Interviewer: Which surface does this nanobody cover on its target, a Methanosarcina protein of the protease inhibitor I42 family?

Designer: Mainly strands near the two ends of the chain, where hydrophobic side chains sit beside a positively charged loop. All structures and binding effects here are computed, not measured.

Interviewer: The target is: MLKRPFTIQFPESPGTGFSWDIATTNGLEVMSERYVPCEEDTVDGGYRVWEIQVISCGSQRITGTCRKGNQIVSCFEISIDA

The starting nanobody, numbered sequentially, is: EVQLQASGGGFVQPGGSLRLSCAASGATEDLYGVGWFRQAPGKEREFVSAIFTADFTIHYYADSVKGRFTISRDNSKNTVYLQMNSLRAEDTATYYCAWDSERTILGPYDYWGQGTQVTVSS

Structure prediction before any mutation:
Amino acid sequence: MLKRPFTIQFPESPGTGFSWDIATTNGLEVMSERYVPCEEDTVDGGYRVWEIQVISCGSQRITGTCRKGNQIVSCFEISIDA
Amino acid sequence: EVQLQASGGGFVQPGGSLRLSCAASGATEDLYGVGWFRQAPGKEREFVSAIFTADFTIHYYADSVKGRFTISRDNSKNTVYLQMNSLRAEDTATYYCAWDSERTILGPYDYWGQGTQVTVSS
Repeated sequence: MLKRPFTIQFPESPGTGFSWDIATTNGLEVMSERYVPCEEDTVDGGYRVWEIQVISCGSQRITGTCRKGNQIVSCFEISIDA
Repeated sequence: EVQLQASGGGFVQPGGSLRLSCAASGATEDLYGVGWFRQAPGKEREFVSAIFTADFTIHYYADSVKGRFTISRDNSKNTVYLQMNSLRAEDTATYYCAWDSERTILGPYDYWGQGTQVTVSS
């Protein structure tokens, strides 16, 4: 039985060279990924947005890494009890 | 229409504990996500912890509070708690809760409550 999807959003400023990537456990599927810029067209800021589908019951996890070039500069971890 | 009541703040010594509560009333639709934020004087508001509850449950903690704070939601799903243990001086801030009607965690929240003051001082 498929659960309904949910969305996560994290701040991102690609013009500064920082970018987010995510990895998920096997019970999650990334349905879409997009960048939503700030309200001002000329401002280098916004949110990275992922839409996530839960496809298996049990404990799942999302790990996000923010990189500048080859260096990891930040991480997040989200725990899901699906 | 949706009203949020944050409570439970106070004065505590370093190493002490406090439990914050955030109650929602007046909602006519499901409220899925709840986030706790904090703001110290002269600083930007920062994200502390979040819980999403619907057909599954999601927990999130900022690195600065992971292992010390625990977010939970009661059976009614209209009240969320933030258990704060091992408090430090840098946890001093006004704490705000926010609720969201979208199926989003870690994003903009629709409804915001009044803050409750937490002061950690020896």

What comes of swapping isoleucine 58 to leucine and glutamate 102 to serine?

Designer: The pair is predicted to stabilize the complex and becomes the parent sequence. In CDR2, Leu58 meets target Phe6, Ile78 and Ile80, just as isoleucine does. Position 102 in CDR3 has no lasting contact either way, so contacts don't explain the gain.

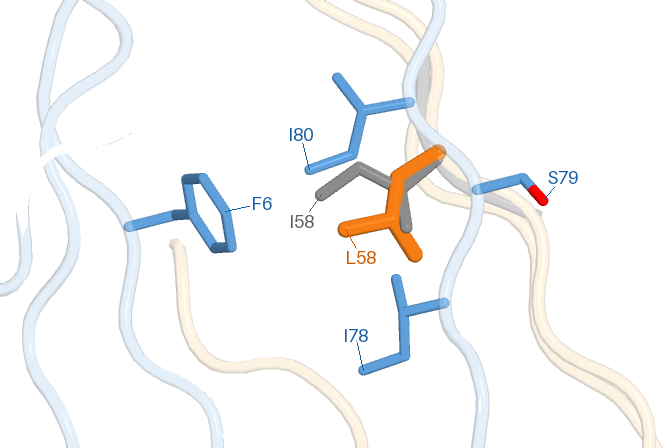
Isoleucine 58 to leucine beside target Phe6, Ile78 and Ile80, with the old side chain gray, the new orange and the target blue. Here and below, any dashes link polar atoms that lie close in one sampled model; some don't hold up in repeat predictions, and the text doesn't count them.

Interviewer: And phenylalanine 56 to tyrosine, with arginine 103 to leucine?

Designer: The predicted effect is positive, and both join the parent sequence. Tyr56 keeps target Lys3, Phe6 and Val54, adds Arg4, Ile80 and Ala82, and hydrogen-bonds to Arg4's backbone. Leu103 gives up hydrogen bonds to the target's loop but removes a positive charge beside Arg4, which binder Tyr32 now touches. Either swap could be responsible.

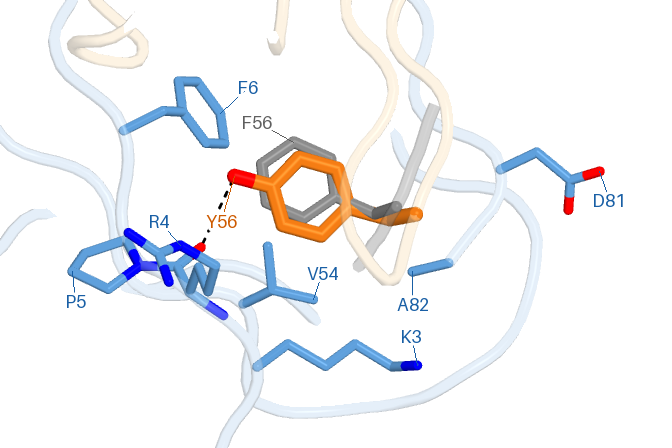
Phenylalanine 56 to tyrosine among target Lys3, Arg4, Phe6, Val54 and Ala82.

Interviewer: In CDR1, aspartate 30 to arginine and glycine 33 to threonine?

Designer: They are predicted to destabilize the complex greatly. Neither position holds the target before or after, yet CDR3 loses contacts with target Thr7, Ile8 and Gln9, suggesting an indirect effect.

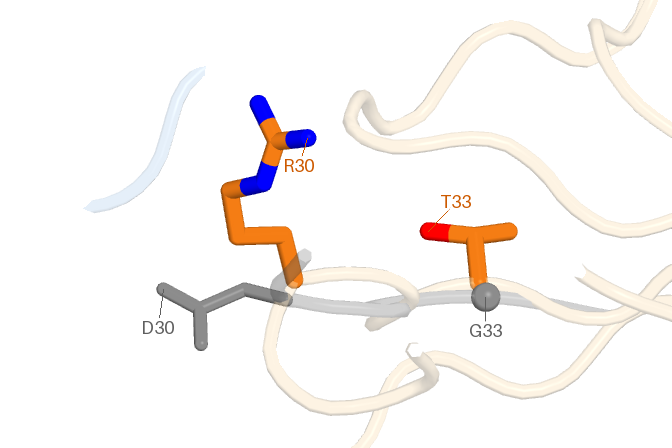
Aspartate 30 to arginine and glycine 33 to threonine, with the old binder laid onto the new pose and no target residue close enough to draw.

Interviewer: Threonine 104 to serine, with isoleucine 105 to tyrosine?

Designer: The predicted effect is strongly negative. Ser104 trades packing against target Thr7 and Gln9 for a hydrogen bond to Gln9. Tyr105 still touches Ile8 but loses isoleucine's backbone bonds to Thr7 and Gln9, probably loosening CDR3 from that strand.

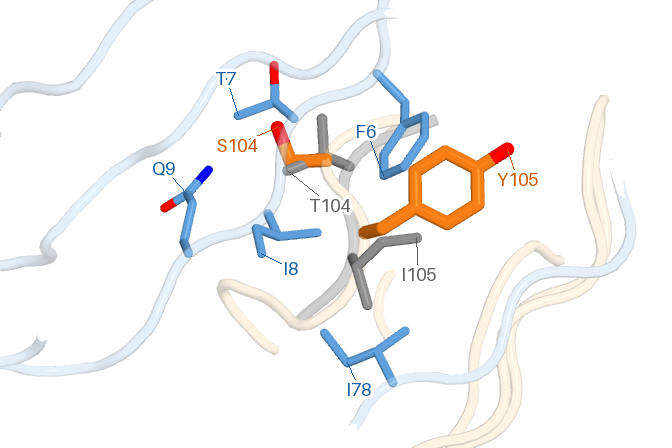
Threonine 104 to serine and isoleucine 105 to tyrosine along target Thr7, Ile8 and Gln9.

Interviewer: What about leucine 58 to valine and glycine 107 to phenylalanine?

Designer: This design is predicted to destabilize the complex sharply. Phe107 gains target Phe10, Pro11 and a hydrogen bond to Gln9, but the shorter Val58 no longer reaches Ile78. More contacts need not mean a better fit.

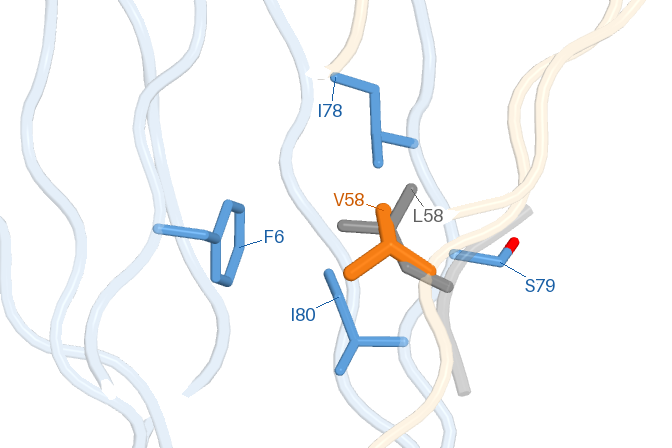
Leucine 58 to valine facing target Phe6, Ile78 and Ile80.

Interviewer: Alanine 54 to tyrosine, with leucine 103 to glutamine?

Designer: Here the predicted effect is negative. Tyr54 leans on target Arg4, which alanine only grazes. Gln103 hydrogen-bonds to Arg4 but loses leucine's packing against Arg4 and Phe6 and its backbone bond to Thr7, possibly a poor exchange.

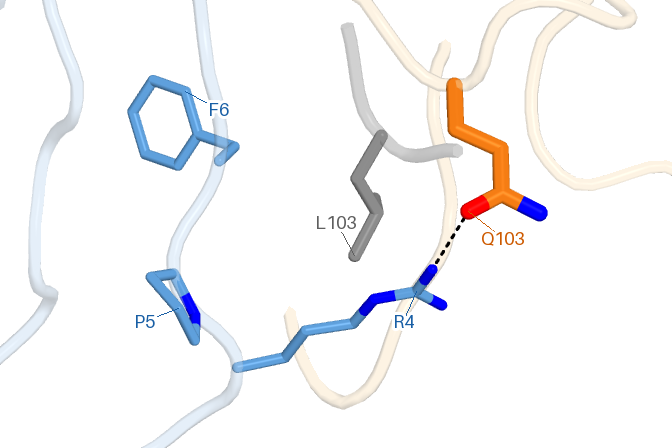
Leucine 103 to glutamine near target Arg4 and Phe6.

Interviewer: Threonine 57 to tryptophan and leucine 103 to serine?

Designer: The predicted effect is heavily negative, and the binder cannot be placed reliably. In the parent sequence, Thr57 pairs its backbone with target Asp81, and Leu103 covers Phe6. Serine may be too small for that job, or tryptophan too bulky.

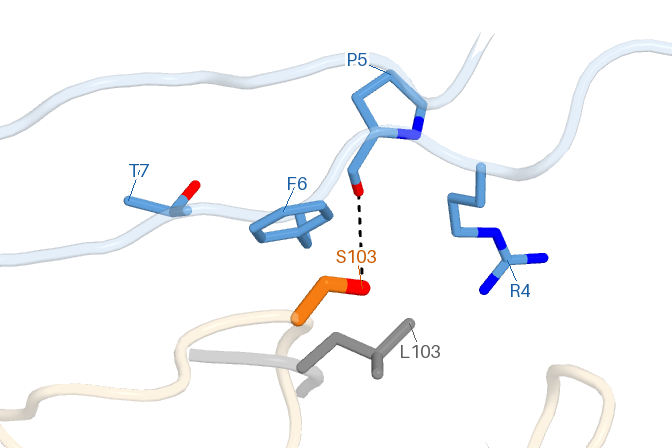
Leucine 103 to serine beside target Arg4, Phe6 and Thr7.

Interviewer: Suppose we return leucine 103 to arginine and swap leucine 106 to valine?

Designer: That is predicted to destabilize the complex severely. Val106 retains target Phe10, but Arg103 loses leucine's packing and puts like charge beside target Arg4. Binder Tyr32 and Tyr56 also stop resting against Arg4, consistent with repulsion.

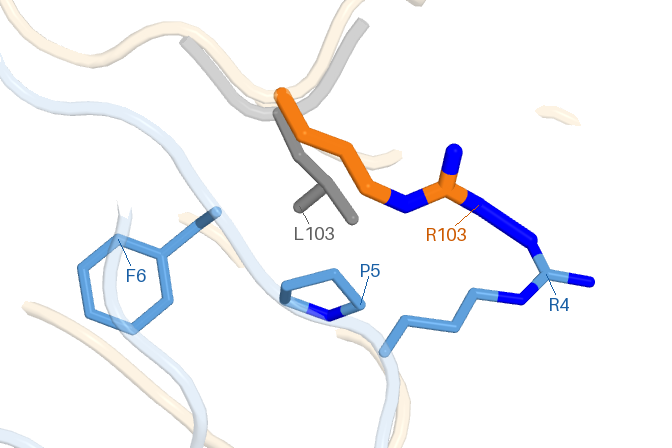
Leucine 103 to arginine near target Arg4 and Phe6.

Interviewer: Leucine 58 to tyrosine, with leucine 106 to proline?

Designer: A large negative effect is predicted, with no trustworthy arrangement of the complex. Tyrosine might crowd the target's Phe6, Ile78 and Ile80 patch, while proline could distort CDR3 where leucine meets target Phe10.

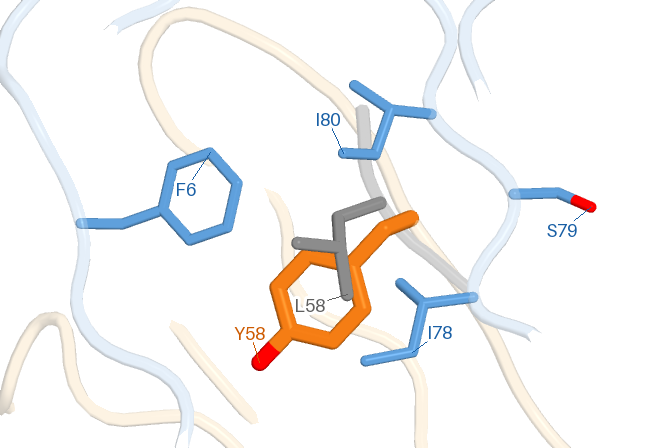
Leucine 58 to tyrosine by target Phe6, Ile78 and Ile80.

Interviewer: Leucine 58 to glycine and threonine 104 to aspartate?

Designer: These are predicted to destabilize the complex greatly, leaving the binder's position uncertain. Glycine has no side chain to fill the hydrophobic patch, and aspartate brings charge where threonine lies against target Thr7 and Gln9.

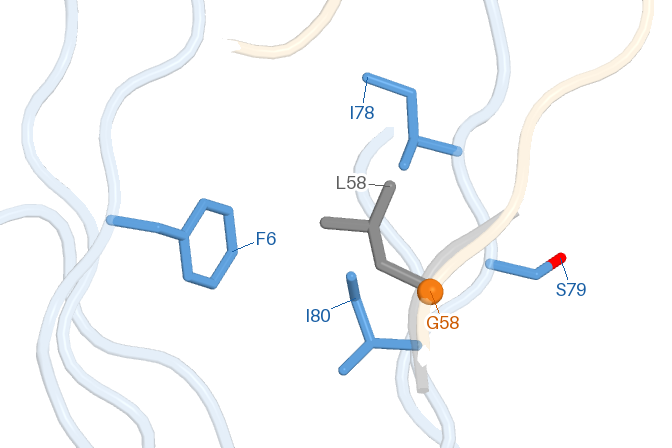
Leucine 58 to glycine opposite target Phe6, Ile78 and Ile80.

Interviewer: How about phenylalanine 52 to leucine and threonine 53 to aspartate?

Designer: The predicted effect is strongly negative. Neither original residue has a lasting contact. Leu52 gains target Phe6 while Asp53 stays clear, but binder Asp55 loses its hydrogen bonds to target Lys3 and Arg4, so CDR2 may shift.

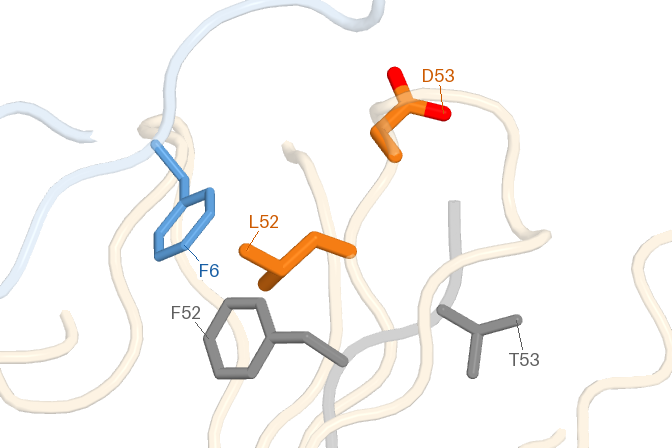
Phenylalanine 52 to leucine and threonine 53 to aspartate, with target Phe6.

Interviewer: Leucine 58 to valine again, now with leucine 103 to glutamate?

Designer: The design is predicted to destabilize the complex markedly. Glu103 forms a salt bridge with target Arg4 but loses Phe6 and the backbone bond to Thr7, while Val58 keeps only Ile80. Charge pairing apparently cannot make up for leaving Phe6 with neither partner.

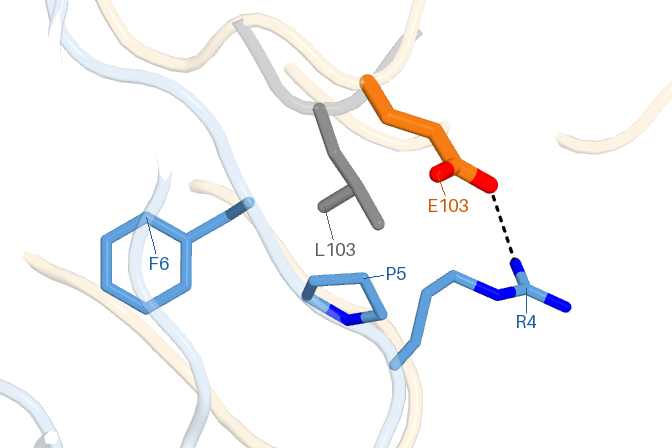
Leucine 103 to glutamate beside target Arg4 and Phe6.

Interviewer: Histidine 59 to isoleucine, with proline 108 to glutamine?

Designer: The predicted effect is roughly neutral, so the parent sequence stands. Position 59 bonds to target Ser79 through its backbone, which isoleucine does too. Gln108 gives up only a glancing contact with target Gln9.

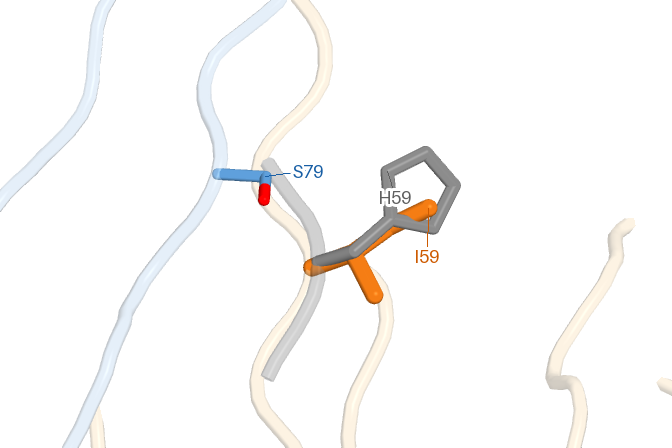
Histidine 59 to isoleucine next to target Ser79.

Interviewer: Aspartate 55 to methionine and histidine 59 to tyrosine?

Designer: They are predicted to destabilize the complex severely, and no dependable placement emerges. Asp55 hydrogen-bonds to target Lys3 and Arg4, and methionine lacks a negative charge to suit that basic loop. Tyr59, opposite target Ser79, could also contribute.

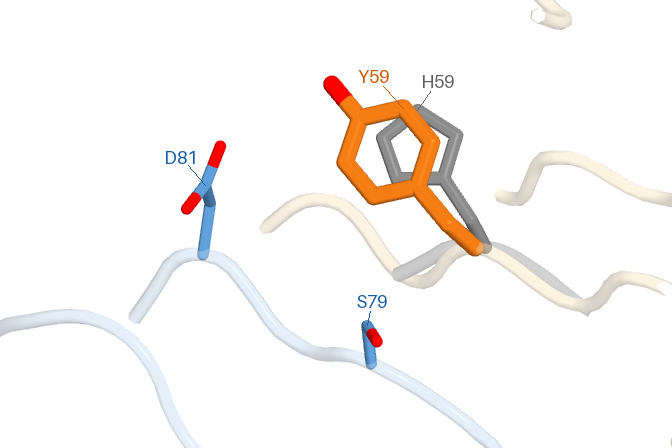
Histidine 59 to tyrosine near target Ser79 and Asp81.

Interviewer: And aspartate 55 to methionine with leucine 58 to glutamate?

Designer: The predicted effect is very negative, again without a reliable structure. Besides removing aspartate from the basic loop, this design would aim a charge at the target's hydrophobic patch, where burying it should be costly.

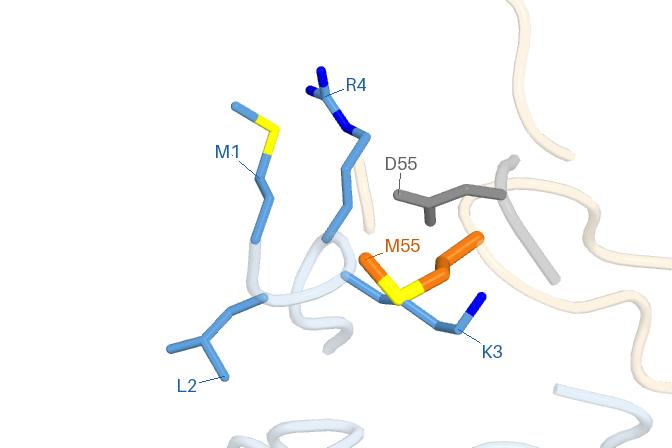
Aspartate 55 to methionine, with the variant laid onto the earlier design's pose, beside target Lys3 and Arg4.

Interviewer: Leucine 58 to valine with leucine 103 to isoleucine?

Designer: This is predicted to destabilize the complex. Ile103 preserves contact with target Arg4, Phe6 and Thr7, but Val58 again misses Ile78. The penalty is smaller than with glutamate at 103, suggesting that site prefers a hydrophobic side chain.

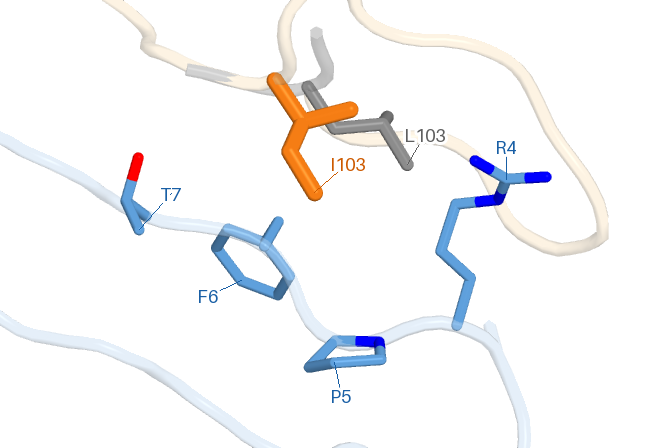
Leucine 103 to isoleucine against target Arg4, Phe6 and Thr7.

Interviewer: Phenylalanine 52 to leucine, with isoleucine 105 to phenylalanine?

Designer: The pair is predicted to stabilize the complex and enters the parent sequence. Phe105 loses the backbone bond to target Gln9 but keeps Thr7 and Ile8 and reaches Ile78, plausibly bridging the two strands. Leu52 has no lasting contact, while binder Asp55 gains a salt bridge to target Arg4. The credit cannot be divided.

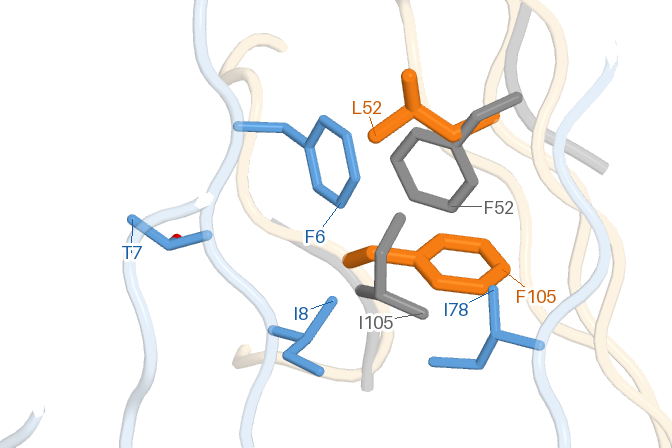
Isoleucine 105 to phenylalanine and phenylalanine 52 to leucine, with target Phe6, Thr7, Ile8 and Ile78.

Interviewer: Phenylalanine 105 to tyrosine, with proline 108 to tyrosine?

Designer: The predicted effect is strongly negative. Tyr105 keeps phenylalanine's contacts, Tyr108 loses proline's faint touch on target Gln9, and binder Asp55 loses its salt bridge. That hardly explains so large a drop, though the added hydroxyl at 105 may suit its hydrophobic neighbors poorly.

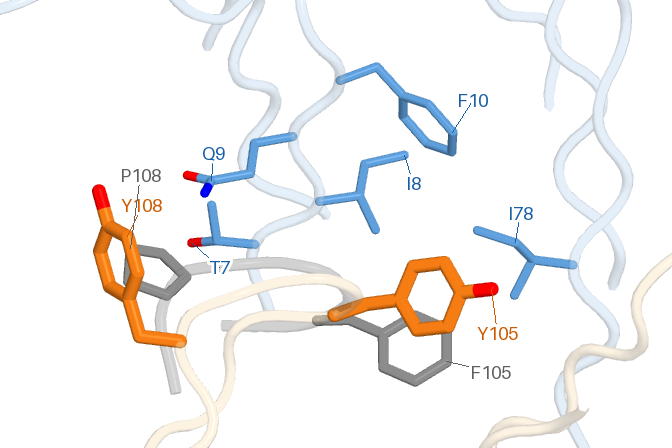
Phenylalanine 105 to tyrosine and proline 108 to tyrosine, with target Ile8, Gln9, Phe10 and Ile78.

Interviewer: Which design comes out best?

Designer: The one carrying Leu52, Tyr56, Leu58, Ser102, Leu103 and Phe105. It is predicted to stabilize the complex far more than the start, with moderate confidence in the interface.

Its sequence is: EVQLQASGGGFVQPGGSLRLSCAASGATEDLYGVGWFRQAPGKEREFVSAILTADYTLHYYADSVKGRFTISRDNSKNTVYLQMNSLRAEDTATYYCAWDSSLTFLGPYDYWGQGTQVTVSS

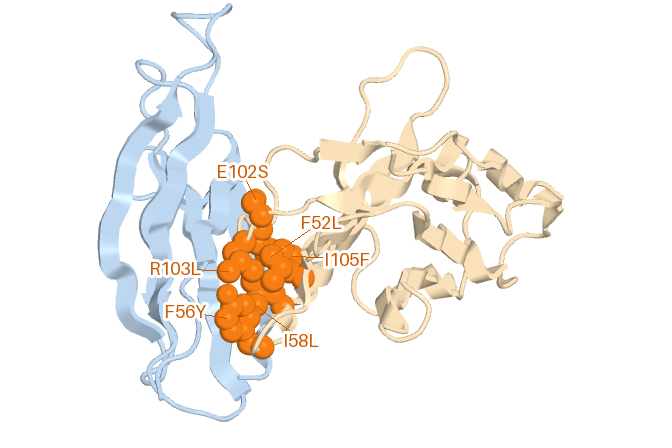
The final complex, with the target pale blue, the binder pale orange and side chains that differ from the start as orange spheres.

Interviewer: So what does this target want from a binder?

Designer: The predictions favor hydrophobic cover for target Phe6, Ile8, Phe10, Ile78 and Ile80, supplied by leucines at binder positions 58, 103 and 106 and phenylalanine at 105. The target's basic loop suits binder Asp55, flanked by Tyr32 and Tyr56. Backbone bonds hold both strands: binder positions 57 and 59 pair with target Asp81 and Ser79, and 103 and 105 with Thr7.

Because the swaps come in pairs, the warnings are inferences. The predictions argue against shrinking, enlarging or charging the side chain at 58, polar or charged residues at 103, tyrosine at 105, and losing the aspartate at 55.